Mutating a minibinder against sarcosine oxidase subunit gamma

The surface this binder covers runs from the end of a helix, along an exposed loop and onto a neighboring strand. It belongs to sarcosine oxidase subunit gamma from a Hyphomicrobiales bacterium, and the sequence shown may be just one domain of that protein. All structures and binding effects here are model predictions, not experimental findings.

Target sequence: MPDTHPAFKRVSGLEGIAIAGRFGAAGNQAVCISVCPPRDVVFITALNGQTGNLKKQLKKHCGADLPGPGRSSSGKSCTVHWAGPNQWYVVGTCDLTGKLAGIASQVDQSHGRITIVVSGENARHVLAKGTPVDLHPDVFRARHCALTEMAHISVHLAKTADNEFEISLYRGFAESFWEWLCEMSQEFGYQVK

Starting binder: GIEEILKTVEKYVKEKKYEELNEYLEKYPNYKGKLELMMRSKEIIRKNKVPQEDVQFILKPLV

The two are predicted to dock like this:
Amino acid sequence: MPDTHPAFKRVSGLEGIAIAGRFGAAGNQAVCISVCPPRDVVFITALNGQTGNLKKQLKKHCGADLPGPGRSSSGKSCTVHWAGPNQWYVVGTCDLTGKLAGIASQVDQSHGRITIVVSGENARHVLAKGTPVDLHPDVFRARHCALTEMAHISVHLAKTADNEFEISLYRGFAESFWEWLCEMSQEFGYQVK
Amino acid sequence: GIEEILKTVEKYVKEKKYEELNEYLEKYPNYKGKLELMMRSKEIIRKNKVPQEDVQFILKPLV
């Protein structure tokens, strides 16, 4: 009975749980799971009628376009993800302090959310088991994202490369999500880094 | 069985009756083939080019 993970690896929000090693079925091991190191995360909600001004400020200060529904945009040192009607996450380095007065609210979520990275040829097959989102590469491509539930947990799901996904969720659900993710990865074999 | 359910899924998808399809799928909360049904329904939905927001609404009962 496999009941332990290998030696402890330090990860934000999952210390003692997300342990580096190789696990699951013998096979191609085409699933790689890691916890993203801490990054700045700001949740933005545009005021009524102000999306045009928000677009200008993001372009000016972050070098990023304001993405439409289900899309992400790259800035100079950040990524902007659509996160619902009039709502976006700005992830990474972009100082908007004092730049959005009268335009949009800003909420720092750097400490309340954790991001898990799942990559590899079988990543989409693992994630598809828990979400109604269709992750087939014909309809879910790099710079696509979705606000969804995965394993009954509210998540923001972003595809960051052909075989790489970022799943952002409330820290309080991280352990439950990690356990589900590992269980669903068992049949393929997986590596935790 | 699952083939009969999938025929109904395809009918509702082609008719763009997404609320009716959501309600139909809610009737089977304990269907033991939910994962297979969800994955095969995604194939039908994708072939008919249903927008992702509607896909999520339709398939929520199966997750």

The binder has 63 residues, so every higher residue number belongs to the target. Its third and fourth helices lie against target Ala128 to Gly130 in the helix, Thr131 to Asp134, His136 and Val139 in the loop, and Leu147 and Thr148 in the strand. Each design mutates the baseline, meaning the best binder so far, which is initially the starting sequence.

In the binder's fourth helix, Gln52 lies against target Val133 and Asp134 and hydrogen-bonds to the Asp134 backbone. Leu59 rests on Pro132, and Lys60 grazes Pro132 and Glu149. What does Q52W+L59R+K60Q do to predicted binding?

Result: It greatly impairs it. No reliable pose emerges, so the new contacts are unknown. Tryptophan may be too bulky to replace the glutamine, and arginine puts a charge beside a nonpolar proline ring, but the three effects cannot be separated.

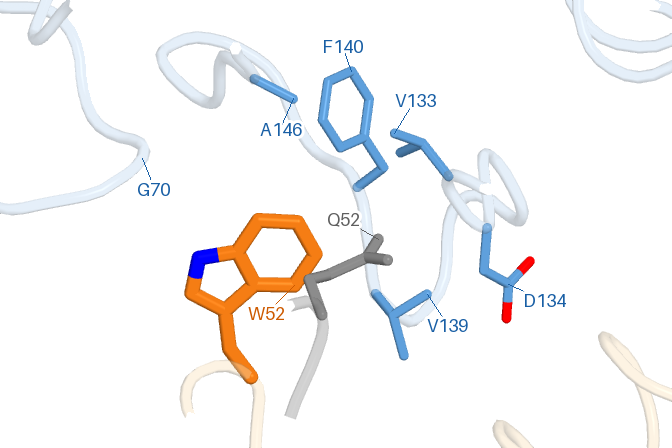
Q52W overlaid on the baseline pose near target Val133, Asp134 and Val139, with the old side chain gray, the new one orange and target residues blue. Here and below, any dashes link polar atoms that lie close in one sampled model; the discussion ignores those that don't recur across predictions.

Met38, in the binder's third helix, packs against target Lys129. Would the M38K design be expected to bind better or worse than the baseline?

Result: Far worse, with no dependable placement on the target. In this sequence, a new positive charge next to Lys129 may be unwelcome.

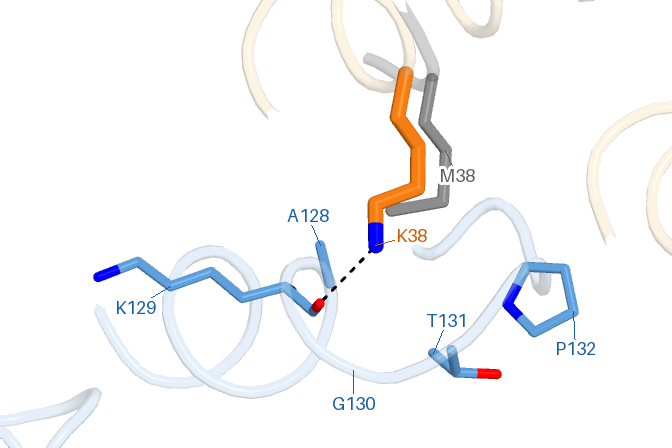
M38K with target Ala128 through Pro132.

Binder Leu35 and Met38 both lean on target Lys129. Gln56, in the fourth helix, touches Pro132 and Val133 and hydrogen-bonds to Thr148 and the Leu147 backbone. Is predicted binding worse or better with L35W+M38V+Q56R?

Result: Much worse, and the pose is uncertain. A glutamine amide both donates and accepts hydrogen bonds, whereas arginine's longer side chain only donates. That could break the link to the strand, though the size changes beside Lys129 may also matter.

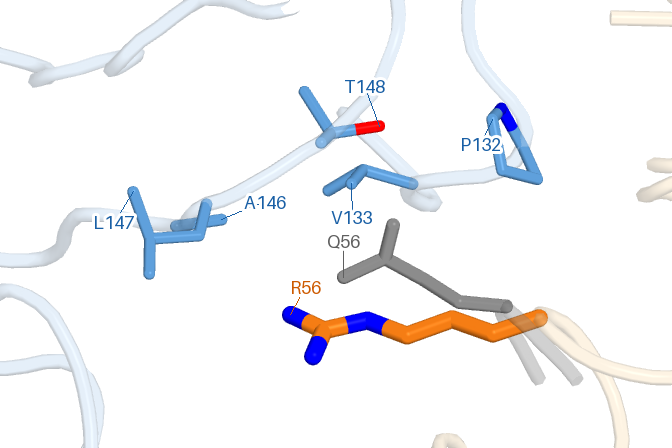
Q56R with target Pro132, Val133, Leu147 and Thr148.

Lys42, in the binder's third helix, hydrogen-bonds to the backbone of target Ala128, Thr131 and Val133 while lying against Pro132 and Asp134. True or false: K42A changes predicted binding very little.

Result: False; it deteriorates sharply, leaving no trustworthy pose. A lysine amino group can engage several backbone carbonyls at once, and alanine has neither the reach nor the donor. This single mutation suggests that Lys42 is an anchor.

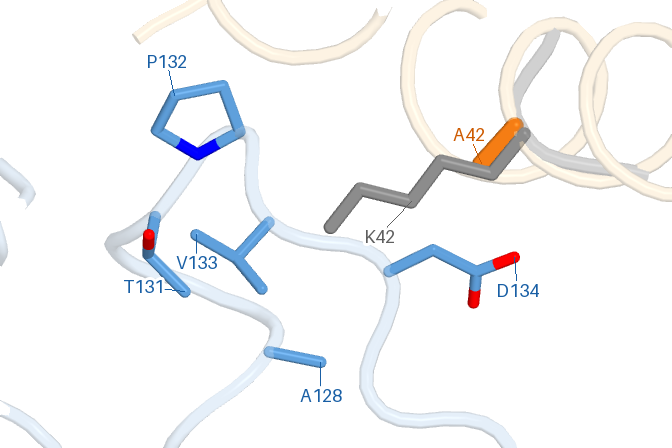
K42A overlaid on the baseline pose, with target Ala128 and Thr131 through Asp134.

Binder Leu35 contacts target Lys129, while Val55 skims Pro132 and Leu59 sits against it. Which word fits the predicted binding of L35F+V55F+L59E: stronger or weaker?

Result: Weaker, by a wide margin, and the binder cannot be placed with confidence. The added rings may crowd the interface, or glutamate may be a poor cover for Pro132.

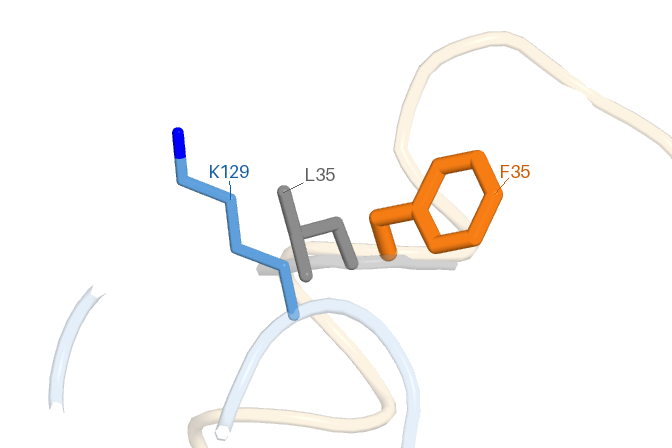
L35F overlaid on the baseline pose beside target Lys129.

Binder Val55, Gln56 and Leu59 all meet target Pro132, and Gln56 also bonds to the strand. Briefly, how does V55S+Q56H+L59V affect modelled binding?

Result: It impairs it severely, and no convincing pose remains. Serine and valine offer less nonpolar surface than the residues they replace, and a rigid histidine may miss glutamine's hydrogen bonds. Any of these could be responsible.

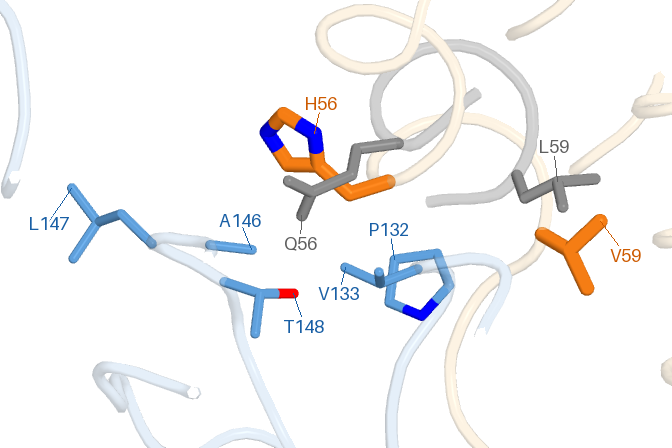
Q56H and L59V with target Pro132, Val133, Leu147 and Thr148.

Along the third helix, binder Leu35 touches target Lys129 and Lys42 holds the loop backbone. Arg46 forms a salt bridge with Asp134 and rests on His136 and Val139. Is L35F+K42T+R46Q predicted to bind better or worse than the baseline?

Result: Far worse, without a settled pose. Threonine is too short to mimic lysine, and neutral glutamine cannot form a salt bridge. Given K42A, losing Lys42 may be enough, so the separate value of Arg46 stays unknown.

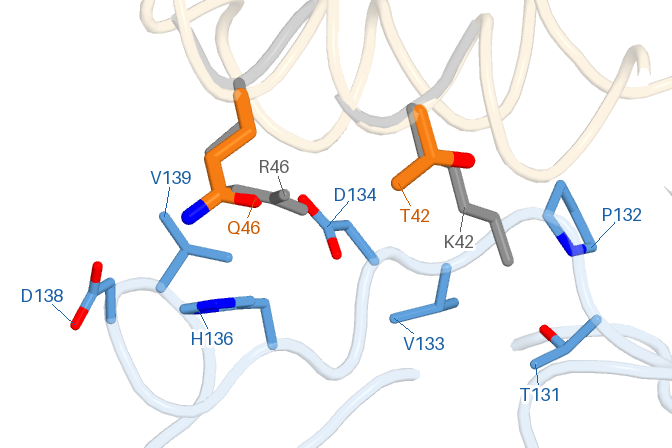
K42T and R46Q overlaid on the baseline pose, with target Thr131 through Asp134, His136 and Val139.

Binder Gln52 hydrogen-bonds to the backbone of target Asp134. Is computed binding worse or better with Q52E?

Result: Much worse, with no credible pose. Glutamate keeps the shape but loses the amide donor and brings a negative charge close to Asp134. The position probably suits a neutral amide better than an acid.

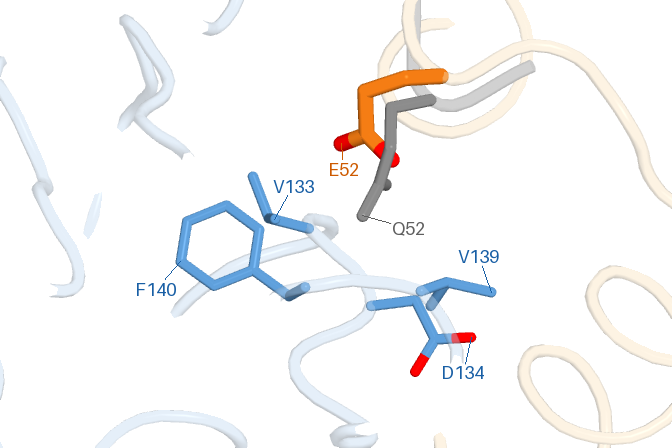
Q52E overlaid on the baseline pose, with target Val133, Asp134, Val139 and Phe140.

Pro29 sits in a binder loop and makes no lasting contact with the target. True or false: P29K leaves predicted binding nearly unchanged.

Result: False; it improves, and P29K enters the baseline. Lys29 also stays clear of the target, so contacts do not explain the gain. Removing proline's backbone constraint might let the loop settle differently.

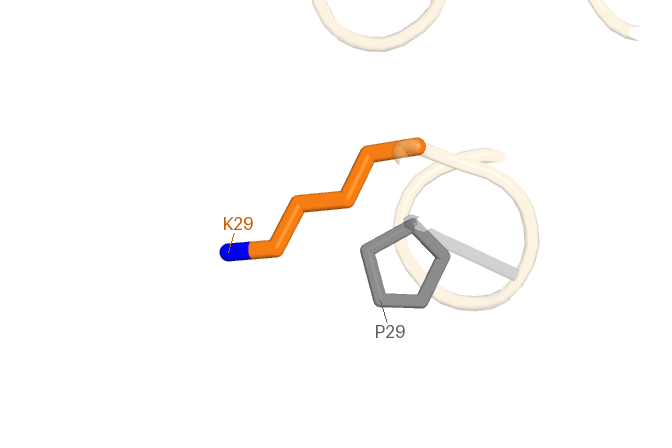
P29K, with no target residue near enough to draw.

Its neighbor in the binder loop, Asn30, also lacks a stable target contact. Does N30E make predicted binding stronger or weaker?

Result: Neither; it is about equal, and the baseline stays. Glu30 likewise finds no partner on the target, which may be why its charge matters little.

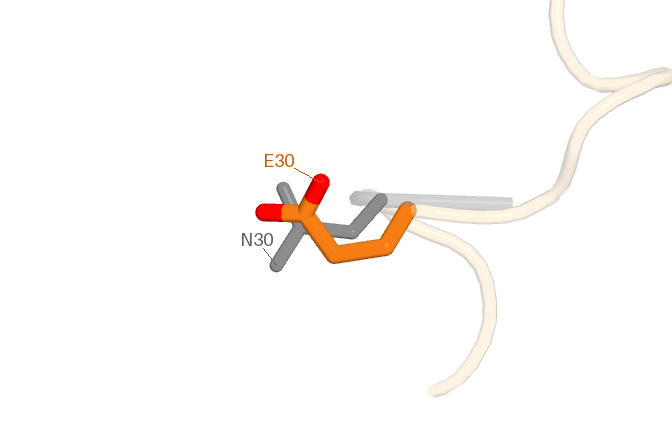
N30E, with no target residue close enough to show.

In this baseline, binder Asn30 is off the interface, Met38 only brushes target Ala128, Lys129, Thr131 and Pro132, and Met39 packs against Ala128. What does N30E+M38K+M39E do to predicted binding?

Result: It improves it, and all three mutations are carried forward. Lys38 hydrogen-bonds to the backbone of Ala128 and Thr131, Glu39 just grazes Ala128, and Glu30 remains out of contact. M38K is very unfavorable in the starting sequence, so context matters. Glu39 might offset the positive charge of Lys38 and target Lys129, but P29K is now present too, and this design isolates no single cause.

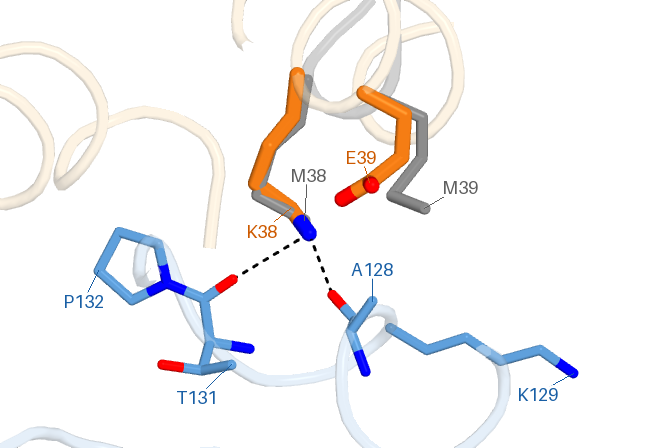
M38K and M39E with target Ala128, Lys129, Thr131 and Pro132.

Binder Leu35 still rests on target Lys129, Glu39 skims Ala128, and Gln56 bonds to Leu147 and Thr148. Would L35E+E39F+Q56R be expected to bind better or worse than the baseline?

Result: Far worse, and the pose is unresolved. A possible charge pairing between Glu35 and Lys129 is evidently not enough. Every design that replaces Gln56 fares badly, which casts suspicion on Q56R, although it never appears alone.

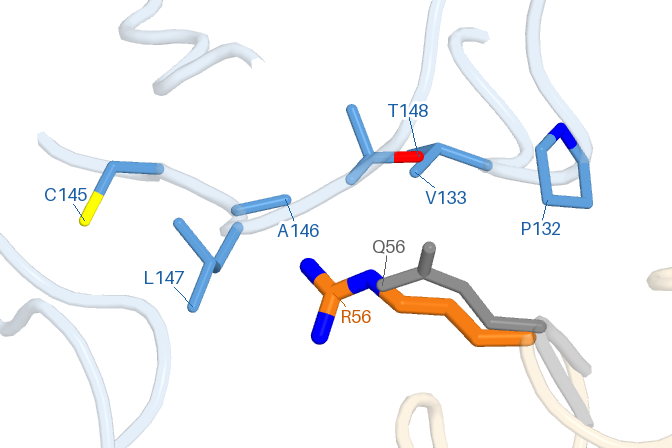
Q56R overlaid on the baseline pose, with target Pro132, Val133, Leu147 and Thr148.

Binder Lys38 bonds to the backbone of target Ala128 and Thr131. Is predicted binding worse or better with the reversion K38M?

Result: Neither; it is about the same, and the baseline keeps Lys38. Methionine makes only glancing contacts with Ala128, Lys129, Thr131 and Pro132, and binder Leu59 loses its packing against Pro132. The Lys38 hydrogen bonds therefore seem dispensable, and the earlier gain more likely comes from M39E, alone or with N30E.

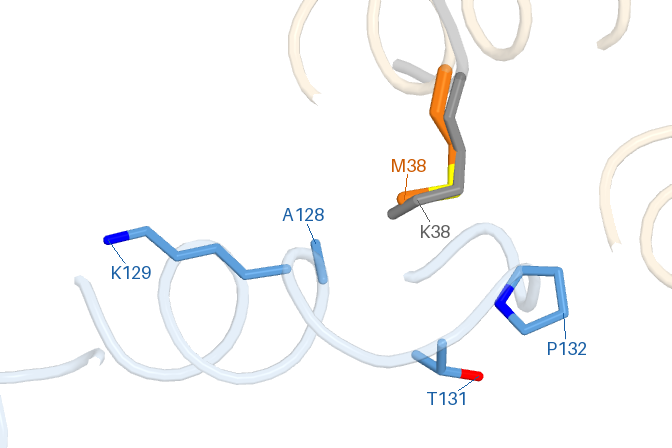
K38M with target Ala128, Lys129, Thr131 and Pro132.

Val63, at the binder's C-terminus, lies against target Thr131 and Pro132. True or false: V63A has little effect on modelled binding.

Result: True, and the baseline keeps Val63. Alanine retains only the Pro132 contact, while binder Lys38 gains a hydrogen bond to the Lys129 backbone. The extra bulk of valine appears to add little at this edge.

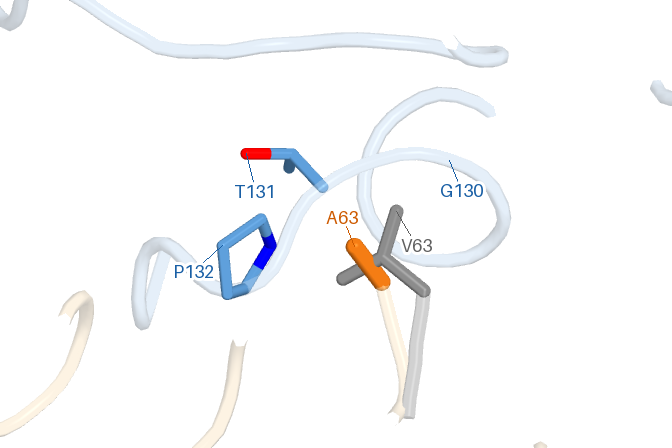
V63A with target Gly130, Thr131 and Pro132.

Binder Glu39 lightly touches target Ala128, Gln52 packs and hydrogen-bonds at Asp134, and Val55 grazes Pro132. Is the predicted binding of E39F+Q52H+V55W stronger or weaker?

Result: Much weaker, with no reliable pose to inspect. Histidine may not reproduce the glutamine bond, tryptophan may crowd Pro132, and phenylalanine removes a possibly useful charge. Their individual shares are unknown.

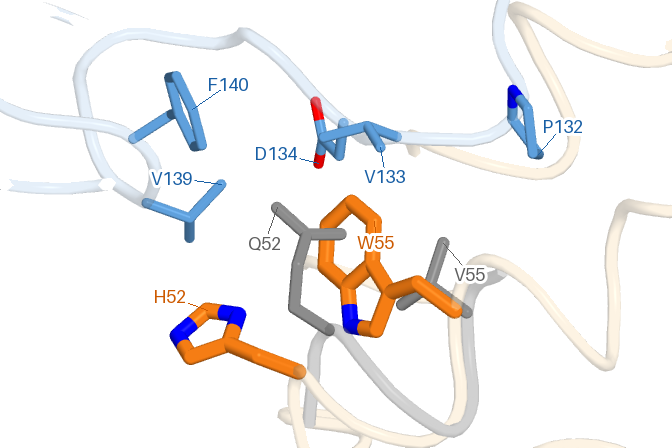
Q52H and V55W overlaid on the baseline pose, with target Pro132, Val133, Asp134 and Val139.

Ile45 lies in the binder's third helix, next to Arg46, without a persistent target contact. Briefly, how does I45L affect predicted binding?

Result: It improves it, and I45L joins the baseline. Leu45 makes no lasting target contact either, so the benefit is presumably indirect. Leucine generally suits helices better than beta-branched isoleucine and may steady the one carrying Lys42 and Arg46.

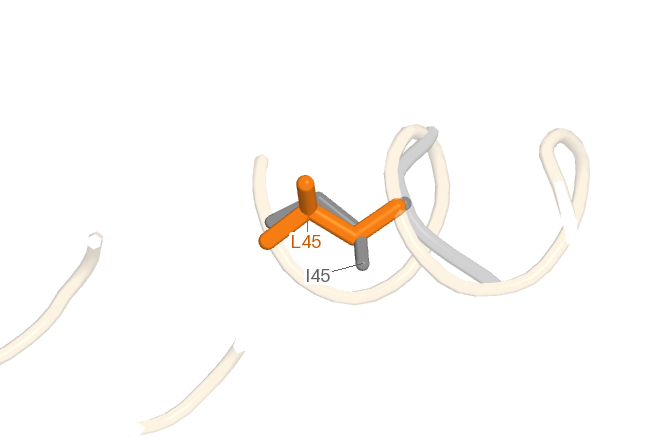
I45L, with no target residue near enough to draw.

The best design overall carries P29K+N30E+M38K+M39E+I45L. It is predicted to bind far better than the starting binder, and its interface is modelled with confidence.

Final binder: GIEEILKTVEKYVKEKKYEELNEYLEKYKEYKGKLELKERSKEILRKNKVPQEDVQFILKPLV

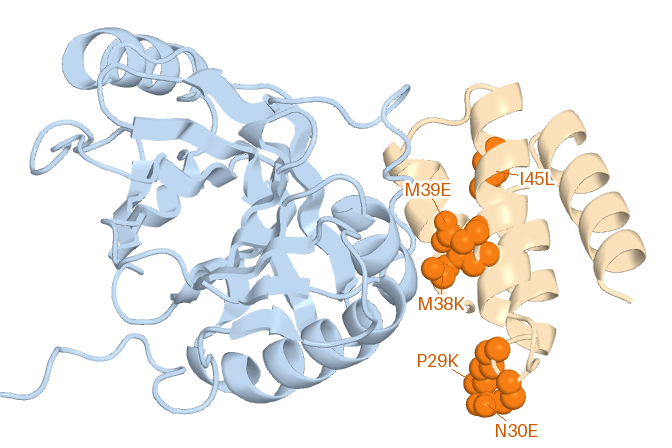
The whole final complex, with the target pale blue, the binder pale orange and side chains that differ from the start as orange spheres.

So what does this target want? The predictions favor long polar side chains that bond to its exposed backbone. The clearest cases are binder Lys42, reaching Thr131 and Val133 in the final design, and Gln52, reaching Asp134. They also favor keeping the Gln56 amide at Leu147 and Thr148, the Arg46 salt bridge to Asp134, and nonpolar Leu35 and Leu59 against Lys129 and Pro132, though these four change only in combinations.

Position 63 accepts valine or alanine, and position 38 accepts lysine or methionine once Lys29, Glu30 and Glu39 are present. Away from the target, the predictions prefer Lys29 and Leu45. They argue against shortening Lys42, placing an acid at 52, or adding Lys38 alone to the starting sequence. With less certainty, they also discourage aromatic rings at 35, 39, 52 and 55 and charged residues at 56 and 59.